User: The target is a GCN5-related N-acetyltransferase from Desulfocurvibacter africanus: MKIRPYTAEDAQEVLRIWYDASLISHDFVPAEFWEAERENIITIYVPLAETWVAEDAGRVVGFMALIQHVLGGLFVDPAHQGRGIGTALVEFAKARKGPLEVDVFTQNAGARSFYEKRGFRLRNETIHGPTGCPQLTMVMDQ

The starting binder is an 82-residue minibinder: MSRRGRPLTEEELKEAFREAMREIRRYRREGDMERLMEVAEDFALEAHRLGFKALAKVFEEVDPDDVEEFMEVLKELKERRR

Co-folded model of the target and the binder:
Amino acid sequence: MKIRPYTAEDAQEVLRIWYDASLISHDFVPAEFWEAERENIITIYVPLAETWVAEDAGRVVGFMALIQHVLGGLFVDPAHQGRGIGTALVEFAKARKGPLEVDVFTQNAGARSFYEKRGFRLRNETIHGPTGCPQLTMVMDQ
Amino acid sequence: MSRRGRPLTEEELKEAFREAMREIRRYRREGDMERLMEVAEDFALEAHRLGFKALAKVFEEVDPDDVEEFMEVLKELKERRR
Repeated sequence: MKIRPYTAEDAQEVLRIWYDASLISHDFVPAEFWEAERENIITIYVPLAETWVAEDAGRVVGFMALIQHVLGGLFVDPAHQGRGIGTALVEFAKARKGPLEVDVFTQNAGARSFYEKRGFRLRNETIHGPTGCPQLTMVMDQ
Repeated sequence: MSRRGRPLTEEELKEAFREAMREIRRYRREGDMERLMEVAEDFALEAHRLGFKALAKVFEEVDPDDVEEFMEVLKELKERRR
């Protein structure tokens, strides 16, 4: 597995992974929200952010988006979960940006546990404006 | 330093974008690419905190030539970081 910069050739796989992972992990948000955001992911989010893909055997299996030290999103293909892909992405991001910050929906217990195990701690809770759902801001200490 | 502990409003983000573009153009004229890129990244972070649907609305309401230039700046920044 290697982590490399996103290129335009990755767009379809990144969109598929983002959509599939969001529907599974964020089932408390109506599916219509994720469908409406599909175009924005490619036309706004990817251009706005520093995006890296995880590739294994020639296949994109995950990606993350960084804006400075903020991890704006981290997504692993659901078919490839449990292989340390998320951990590899976080470690790569920390090596490049130092201690990270992330927002995680309060209701996404799996993501909260994942980040806690990687040294993130809760800083505060807010409301995610577009969905109205609560979210936690988590930060690394070091 | 966090001068703003909360996301900007859409109207505040719109004005922040216009100011960012004025600064980007100034630093480009001065040849200060490091500060130019910092301005672009600071705006990108504020936009992320507000949300991409809100950013899309802001971009519909500002000068489209500014949006195009901003996106080219971000593309240039990412190429320098490869």

What is the site like?

Reply: The target offers a largely hydrophobic surface, with Ile44, Tyr45 and Leu48 on helices and Ile67 and Val70 on strands, bordered by polar residues such as Gln68 and Glu50. The binder meets it with helices 2, 3 and 4. All structures and binding effects here are predicted, and none is measured.

User: Each mutant is compared with the incumbent, the best design so far. What does E41D do? The binder's Glu41, in helix 2, packs against the target's Gln68.

Reply: The calculation is indifferent, so the starting design stays. Asp41 still reaches Gln68, suggesting that a shorter acid serves equally well. Elsewhere, the binder's Leu55 loses the target's Leu48, and the binder's Arg81 loses its salt bridge to Glu50, at no apparent cost.

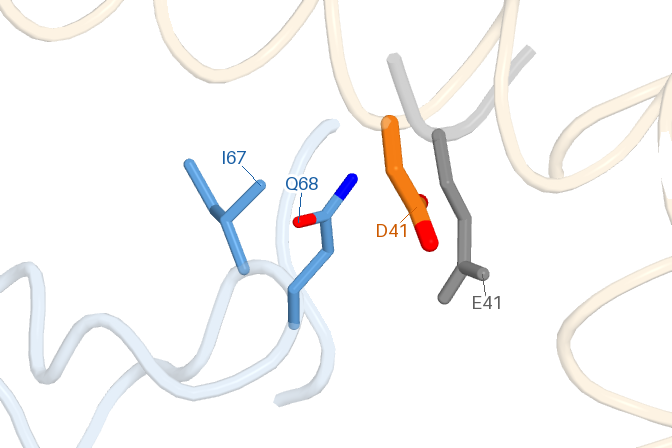
E41D beside the target's Ile67 and Gln68, with the old side chain gray, the new one orange and target residues blue. The close-ups each come from a single predicted structure, whose polar contacts are dashed; the discussion ignores those that don't recur across predictions.

User: What about L45S? Leu45, also in helix 2, rests on the target's Ile67 and Val70.

Reply: This mutant is strongly disfavored by the calculation, and no reliable bound structure emerges. Serine is small and polar, so it probably leaves those hydrophobic side chains poorly covered.

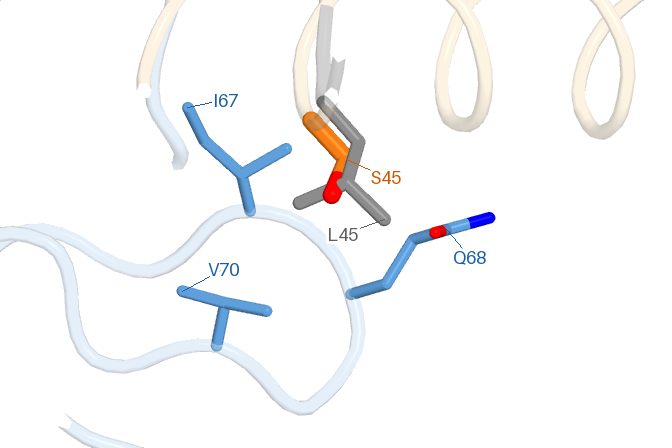
L45S with the target's Ile67, Gln68 and Val70.

User: And H48T with F70E? The binder's His48, in helix 2, packs on the target's Ile67 and Gly72, while its Phe70, in helix 4, touches the target's Leu48.

Reply: The calculation strongly disfavors the pair and cannot place the binder with confidence. Threonine lacks histidine's flat ring, and glutamate brings charge to a hydrophobic contact. Either could be responsible.

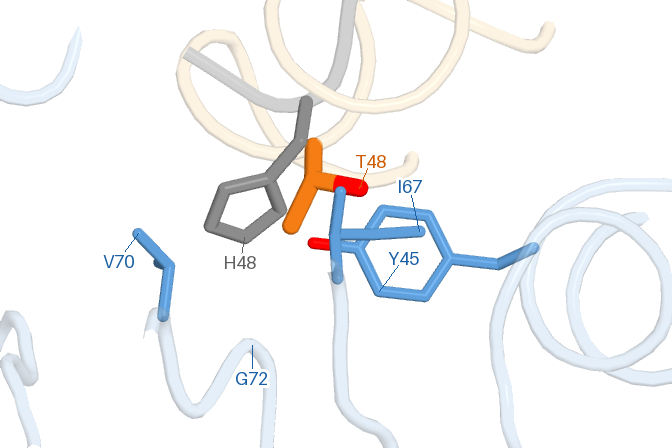
H48T with the target's Tyr45, Ile67, Val70 and Gly72.

User: How does R81M fare? Arg81, in helix 4, forms a salt bridge with the target's Glu50 and a backbone hydrogen bond with Arg96, and lies near the like-charged Lys97.

Reply: It is neither favored nor disfavored, and the incumbent stands. Met81 packs on Glu50, and the binder's Lys78 gains contact with the target's Pro47. Losing an attraction may be offset by removing a repulsion.

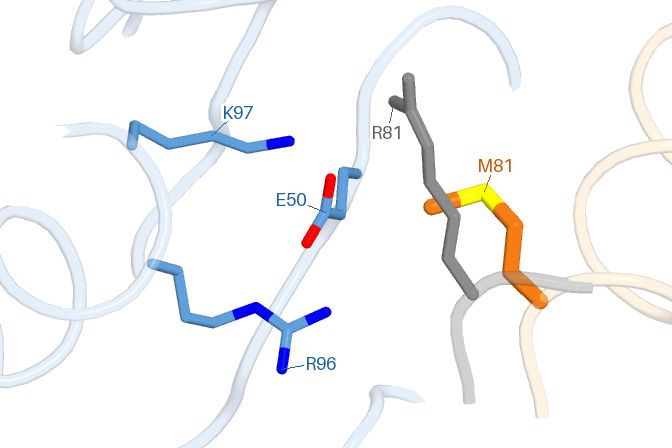
R81M with the target's Glu50, Arg96 and Lys97.

User: What happens with K78H? Lys78, in helix 4, hydrogen-bonds to the target's backbone at Val46, Pro47 and Ala49.

Reply: The calculation favors it, and this mutant becomes the incumbent. His78 hydrogen-bonds to the backbone of Ala49 and Glu50 and packs against both. The binder's Met71 also gains the target's Pro47, though its Glu41 now lies near the like-charged Glu50. A compact ring that both bonds and packs plausibly suits this spot better than a flexible lysine.

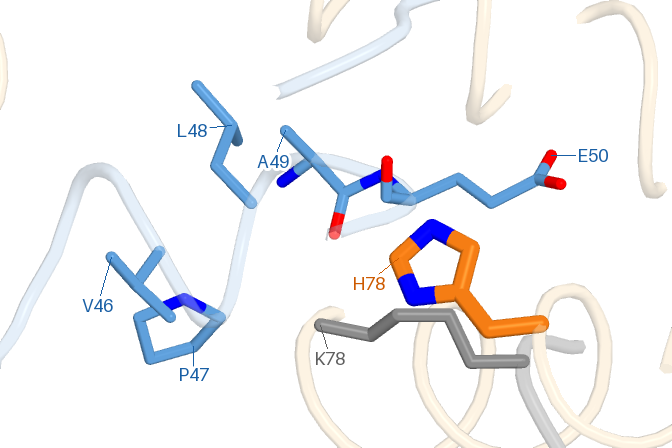
K78H with the target's stretch from Val46 to Glu50.

User: What of R4Q with R82H? Both sit in binder loops, Arg4 near the target's like-charged Arg123, and Arg82 against its Pro5.

Reply: Together they are heavily disfavored, leaving no trustworthy pose. The contacts do not explain this, since removing a repulsion ought to help, and neither edit can be singled out.

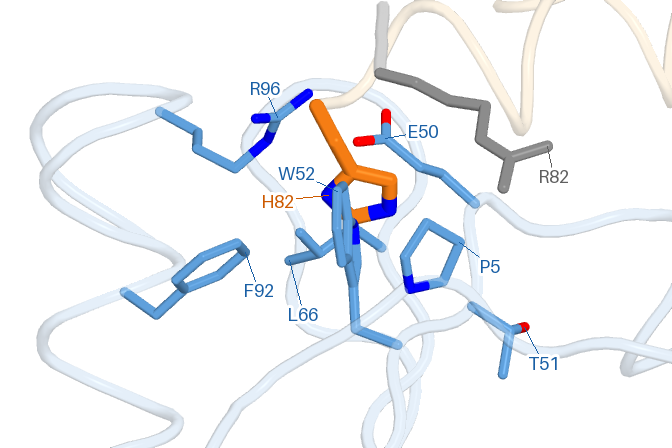
R82H overlaid on the incumbent's pose, with nearby target residues including Pro5, Trp52 and Arg96.

User: And R4M with H48D? The binder's Arg4 still neighbors Arg123, and its His48 now packs on the target's Tyr45, Ile67 and Gly72.

Reply: This mutant is strongly disfavored, and its binding mode is uncertain. Aspartate would put a charge on a mostly nonpolar patch, a plausible cause. Arg4 changes too, however, so the blame cannot be assigned.

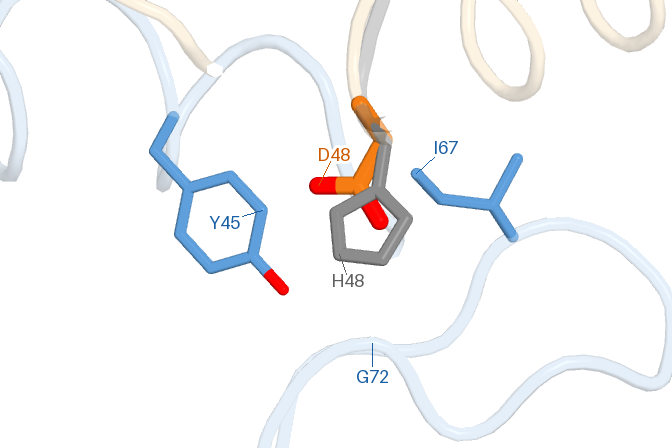
H48D overlaid on the incumbent's pose, with the target's Tyr45, Ile67 and Gly72.

User: What do E41L and L74V do together? The binder's Glu41 touches the target's Gln68 and lies near Glu50, while Leu74, in helix 4, packs on the target's Leu48.

Reply: The calculation disfavors them. Leu41 packs on Gln68 and makes a backbone hydrogen bond to it. Val74 keeps the target's Leu48, which the binder's Met71 and His78 now also contact. But the binder's Asp42 loses its hydrogen bond to Gln68, and Leu55 slips off Leu48. Those losses may outweigh the gains, though the two edits' effects cannot be separated.

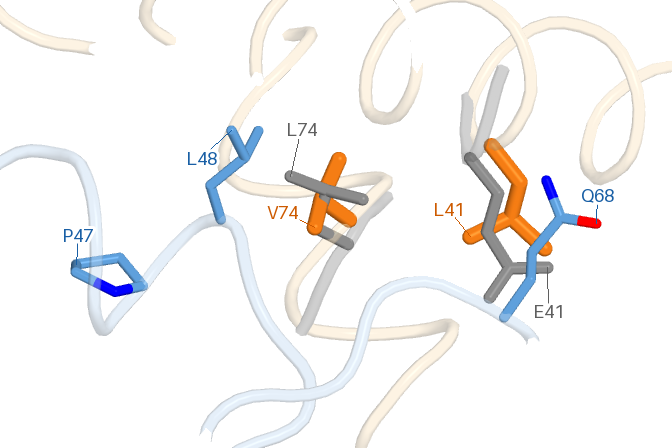
E41L and L74V with the target's Pro47, Leu48 and Gln68.

User: How about R49P? Arg49, in helix 2, makes a salt bridge with the target's Glu101.

Reply: It is strongly disfavored, with no dependable complex predicted. Proline removes the positive charge and also tends to break helices, so both may contribute.

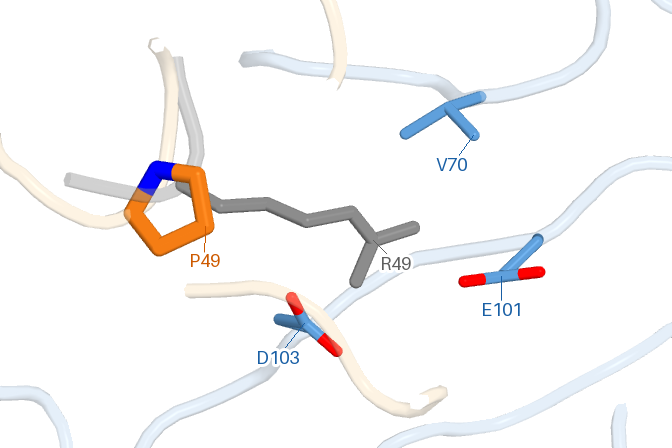
R49P overlaid on the incumbent's pose, with the target's Val70, Glu101 and Asp103.

User: And R49Q, replacing that same partner of Glu101?

Reply: The calculation strongly disfavors this too, again without a confident placement. Glutamine sits comfortably in helices, so helix breaking cannot explain both results. The loss of arginine's charge and reach toward Glu101 is the likelier common cause.

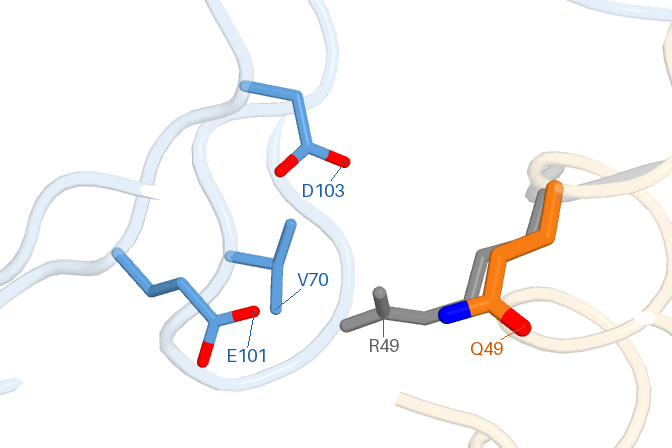
R49Q overlaid on the incumbent's pose, with the target's Val70, Glu101 and Asp103.

User: What does R82I do? Arg82, the binder's terminal residue, leans on the target's Pro5.

Reply: The calculation shows no real preference, and the edit is not kept. Ile82 touches Pro5 and adds the target's Trp52. Arginine thus seems dispensable here, although that does not show whether histidine is tolerated.

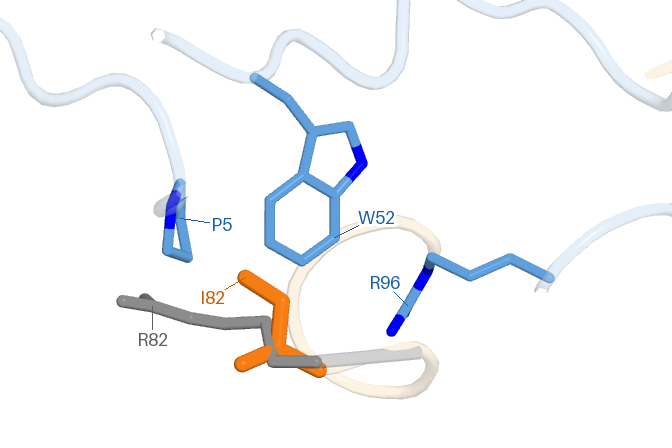
R82I with the target's Pro5, Trp52 and Arg96.

User: What about F70E with L74I? The binder's Phe70 and Leu74 both pack on the target's Leu48.

Reply: The pair is heavily disfavored and yields no credible bound arrangement. Both mutants containing F70E fare this way, consistent with a cost for putting charge beside the target's Leu48. It is never tested alone, though, and the branched isoleucine may also fit poorly.

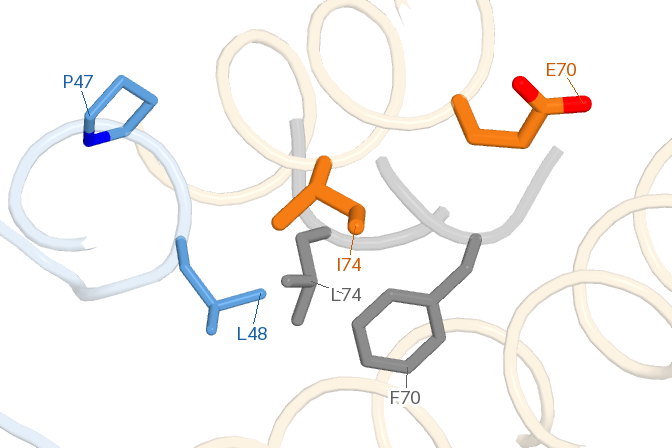
L74I and F70E with the target's Pro47 and Leu48.

User: And F52Y with K53Q, in helix 3? In the incumbent, Phe52 packs on the target's Ile41 and Tyr45, while Lys53 only grazes Glu37 and Asn40.

Reply: Favored by the calculation, this mutant takes over as the incumbent, retaining His78. Tyr52 packs on the target's Tyr45 and Leu48, and Gln53 settles against Glu37. Helix 3 may be better seated, but neither edit can take the credit alone.

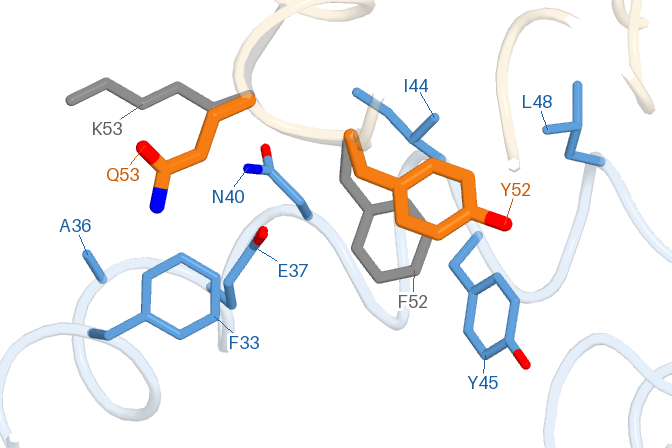
F52Y and K53Q with target residues including Glu37, Asn40, Tyr45 and Leu48.

User: How do R3Y and L55Y fare? Arg3, in a binder loop, has no lasting target contact, and Leu55, in helix 3, packs on the target's Ile44 and Leu48.

Reply: They are disfavored. Tyr3 likewise finds no steady partner, and Tyr55 keeps Leu48 but loses Ile44. The binder's Phe59 and Met71 pick up Ile44 and Leu48 respectively, while its Tyr52 loses Leu48 and its Arg81 loses Glu50. The bulky ring at 55 may shift the packing, although R3Y could contribute.

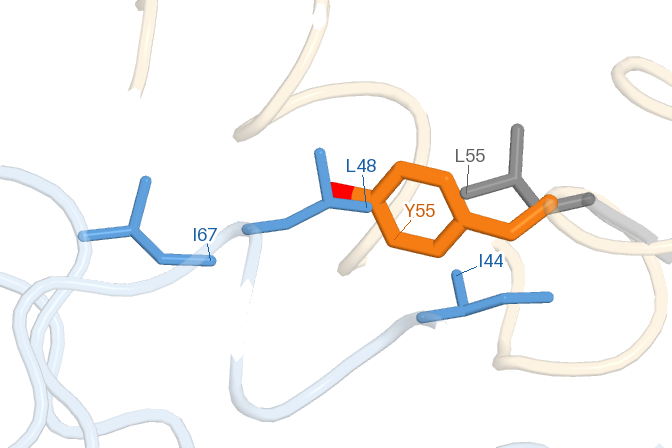
L55Y with the target's Ile44, Leu48 and Ile67.

User: What happens with L45Q and Q53M? The binder's Leu45 covers the target's Ile67 and Val70, and its Gln53 touches Glu37.

Reply: The calculation strongly disfavors the combination. Gln45 hydrogen-bonds to the target's Gln68 and keeps Val70 but gives up Ile67, while Met53 still packs on Glu37. Given the serine result, a polar residue at 45 is the likelier problem, though Q53M may share the blame.

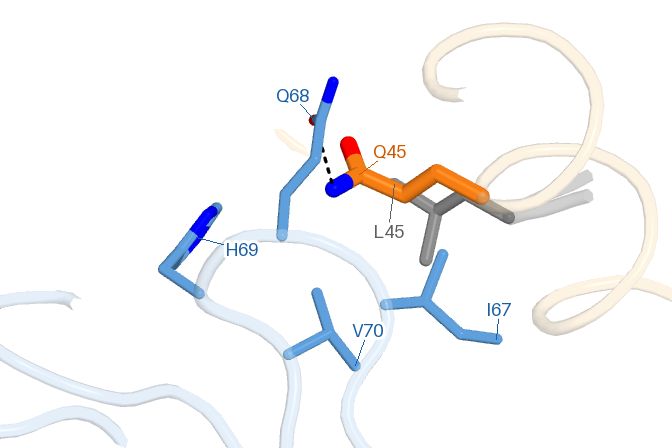
L45Q with the target's Ile67, Gln68, His69 and Val70.

User: And Y52V with L55I? The binder's Tyr52 packs on the target's Tyr45 and Leu48, and its Leu55 on Ile44 and Leu48.

Reply: This pair is favored by the calculation and becomes the incumbent. Val52 packs on the target's Asn40 and Tyr45, and Ile55 on Ile44. The binder's His48 gains packing and a hydrogen bond with Tyr45. Compact side chains may let it approach more closely, but the edits are only tested together.

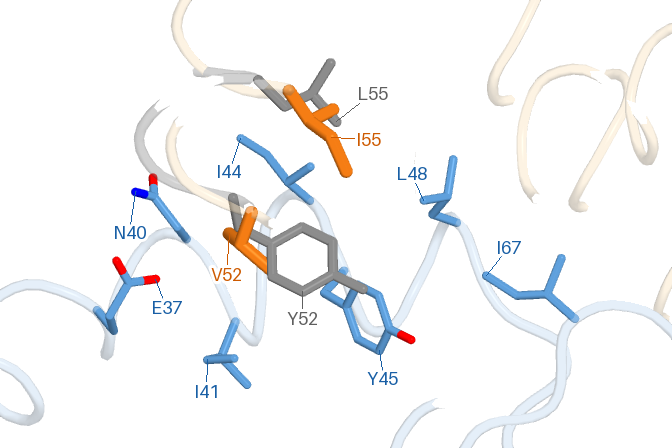
Y52V and L55I with target residues including Asn40, Ile44, Tyr45 and Leu48.

User: Which design is best overall?

Reply: That mutant, which differs from the start by F52V, K53Q, L55I and K78H. The calculation strongly favors it over the starting design and predicts its interface with confidence.

Its sequence is: MSRRGRPLTEEELKEAFREAMREIRRYRREGDMERLMEVAEDFALEAHRLGVQAIAKVFEEVDPDDVEEFMEVLKELHERRR

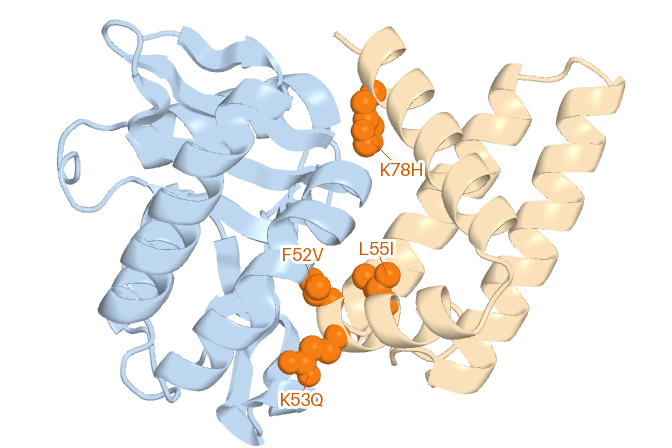
The final complex, with the target pale blue, the binder pale orange and side chains that differ from the start as orange spheres.

User: So what does this target want from a binder?

Reply: The predictions favor a hydrophobic center with well-placed polar groups around it. In binder helix 2, they favor leucine at 45 over the target's Ile67 and Val70, and arginine at 49, although its salt bridge to Glu101 does not appear in the final model. Histidine at 48 packs across the target's Tyr45, Ile67, Val70 and Gly72, and Asp42 hydrogen-bonds to Gln68.

In helix 3, they favor compact hydrophobic residues at 52 and 55 against the target's Tyr45 and Ile44, with glutamine at 53 hydrogen-bonding to Glu37, all on evidence from paired edits. In helix 4, they favor histidine at 78 against the target's Ala49 and Glu50, with the binder's Phe70 and Leu74 covering Leu48. Binder positions 41, 81 and 82 each tolerate a substitution.

The predictions weigh against polar residues at binder position 45 and against replacing Arg49. Less certainly, since these edits come in pairs, they also weigh against acids at 48 or 70, a bulky ring at 55 and replacing the binder's Arg4.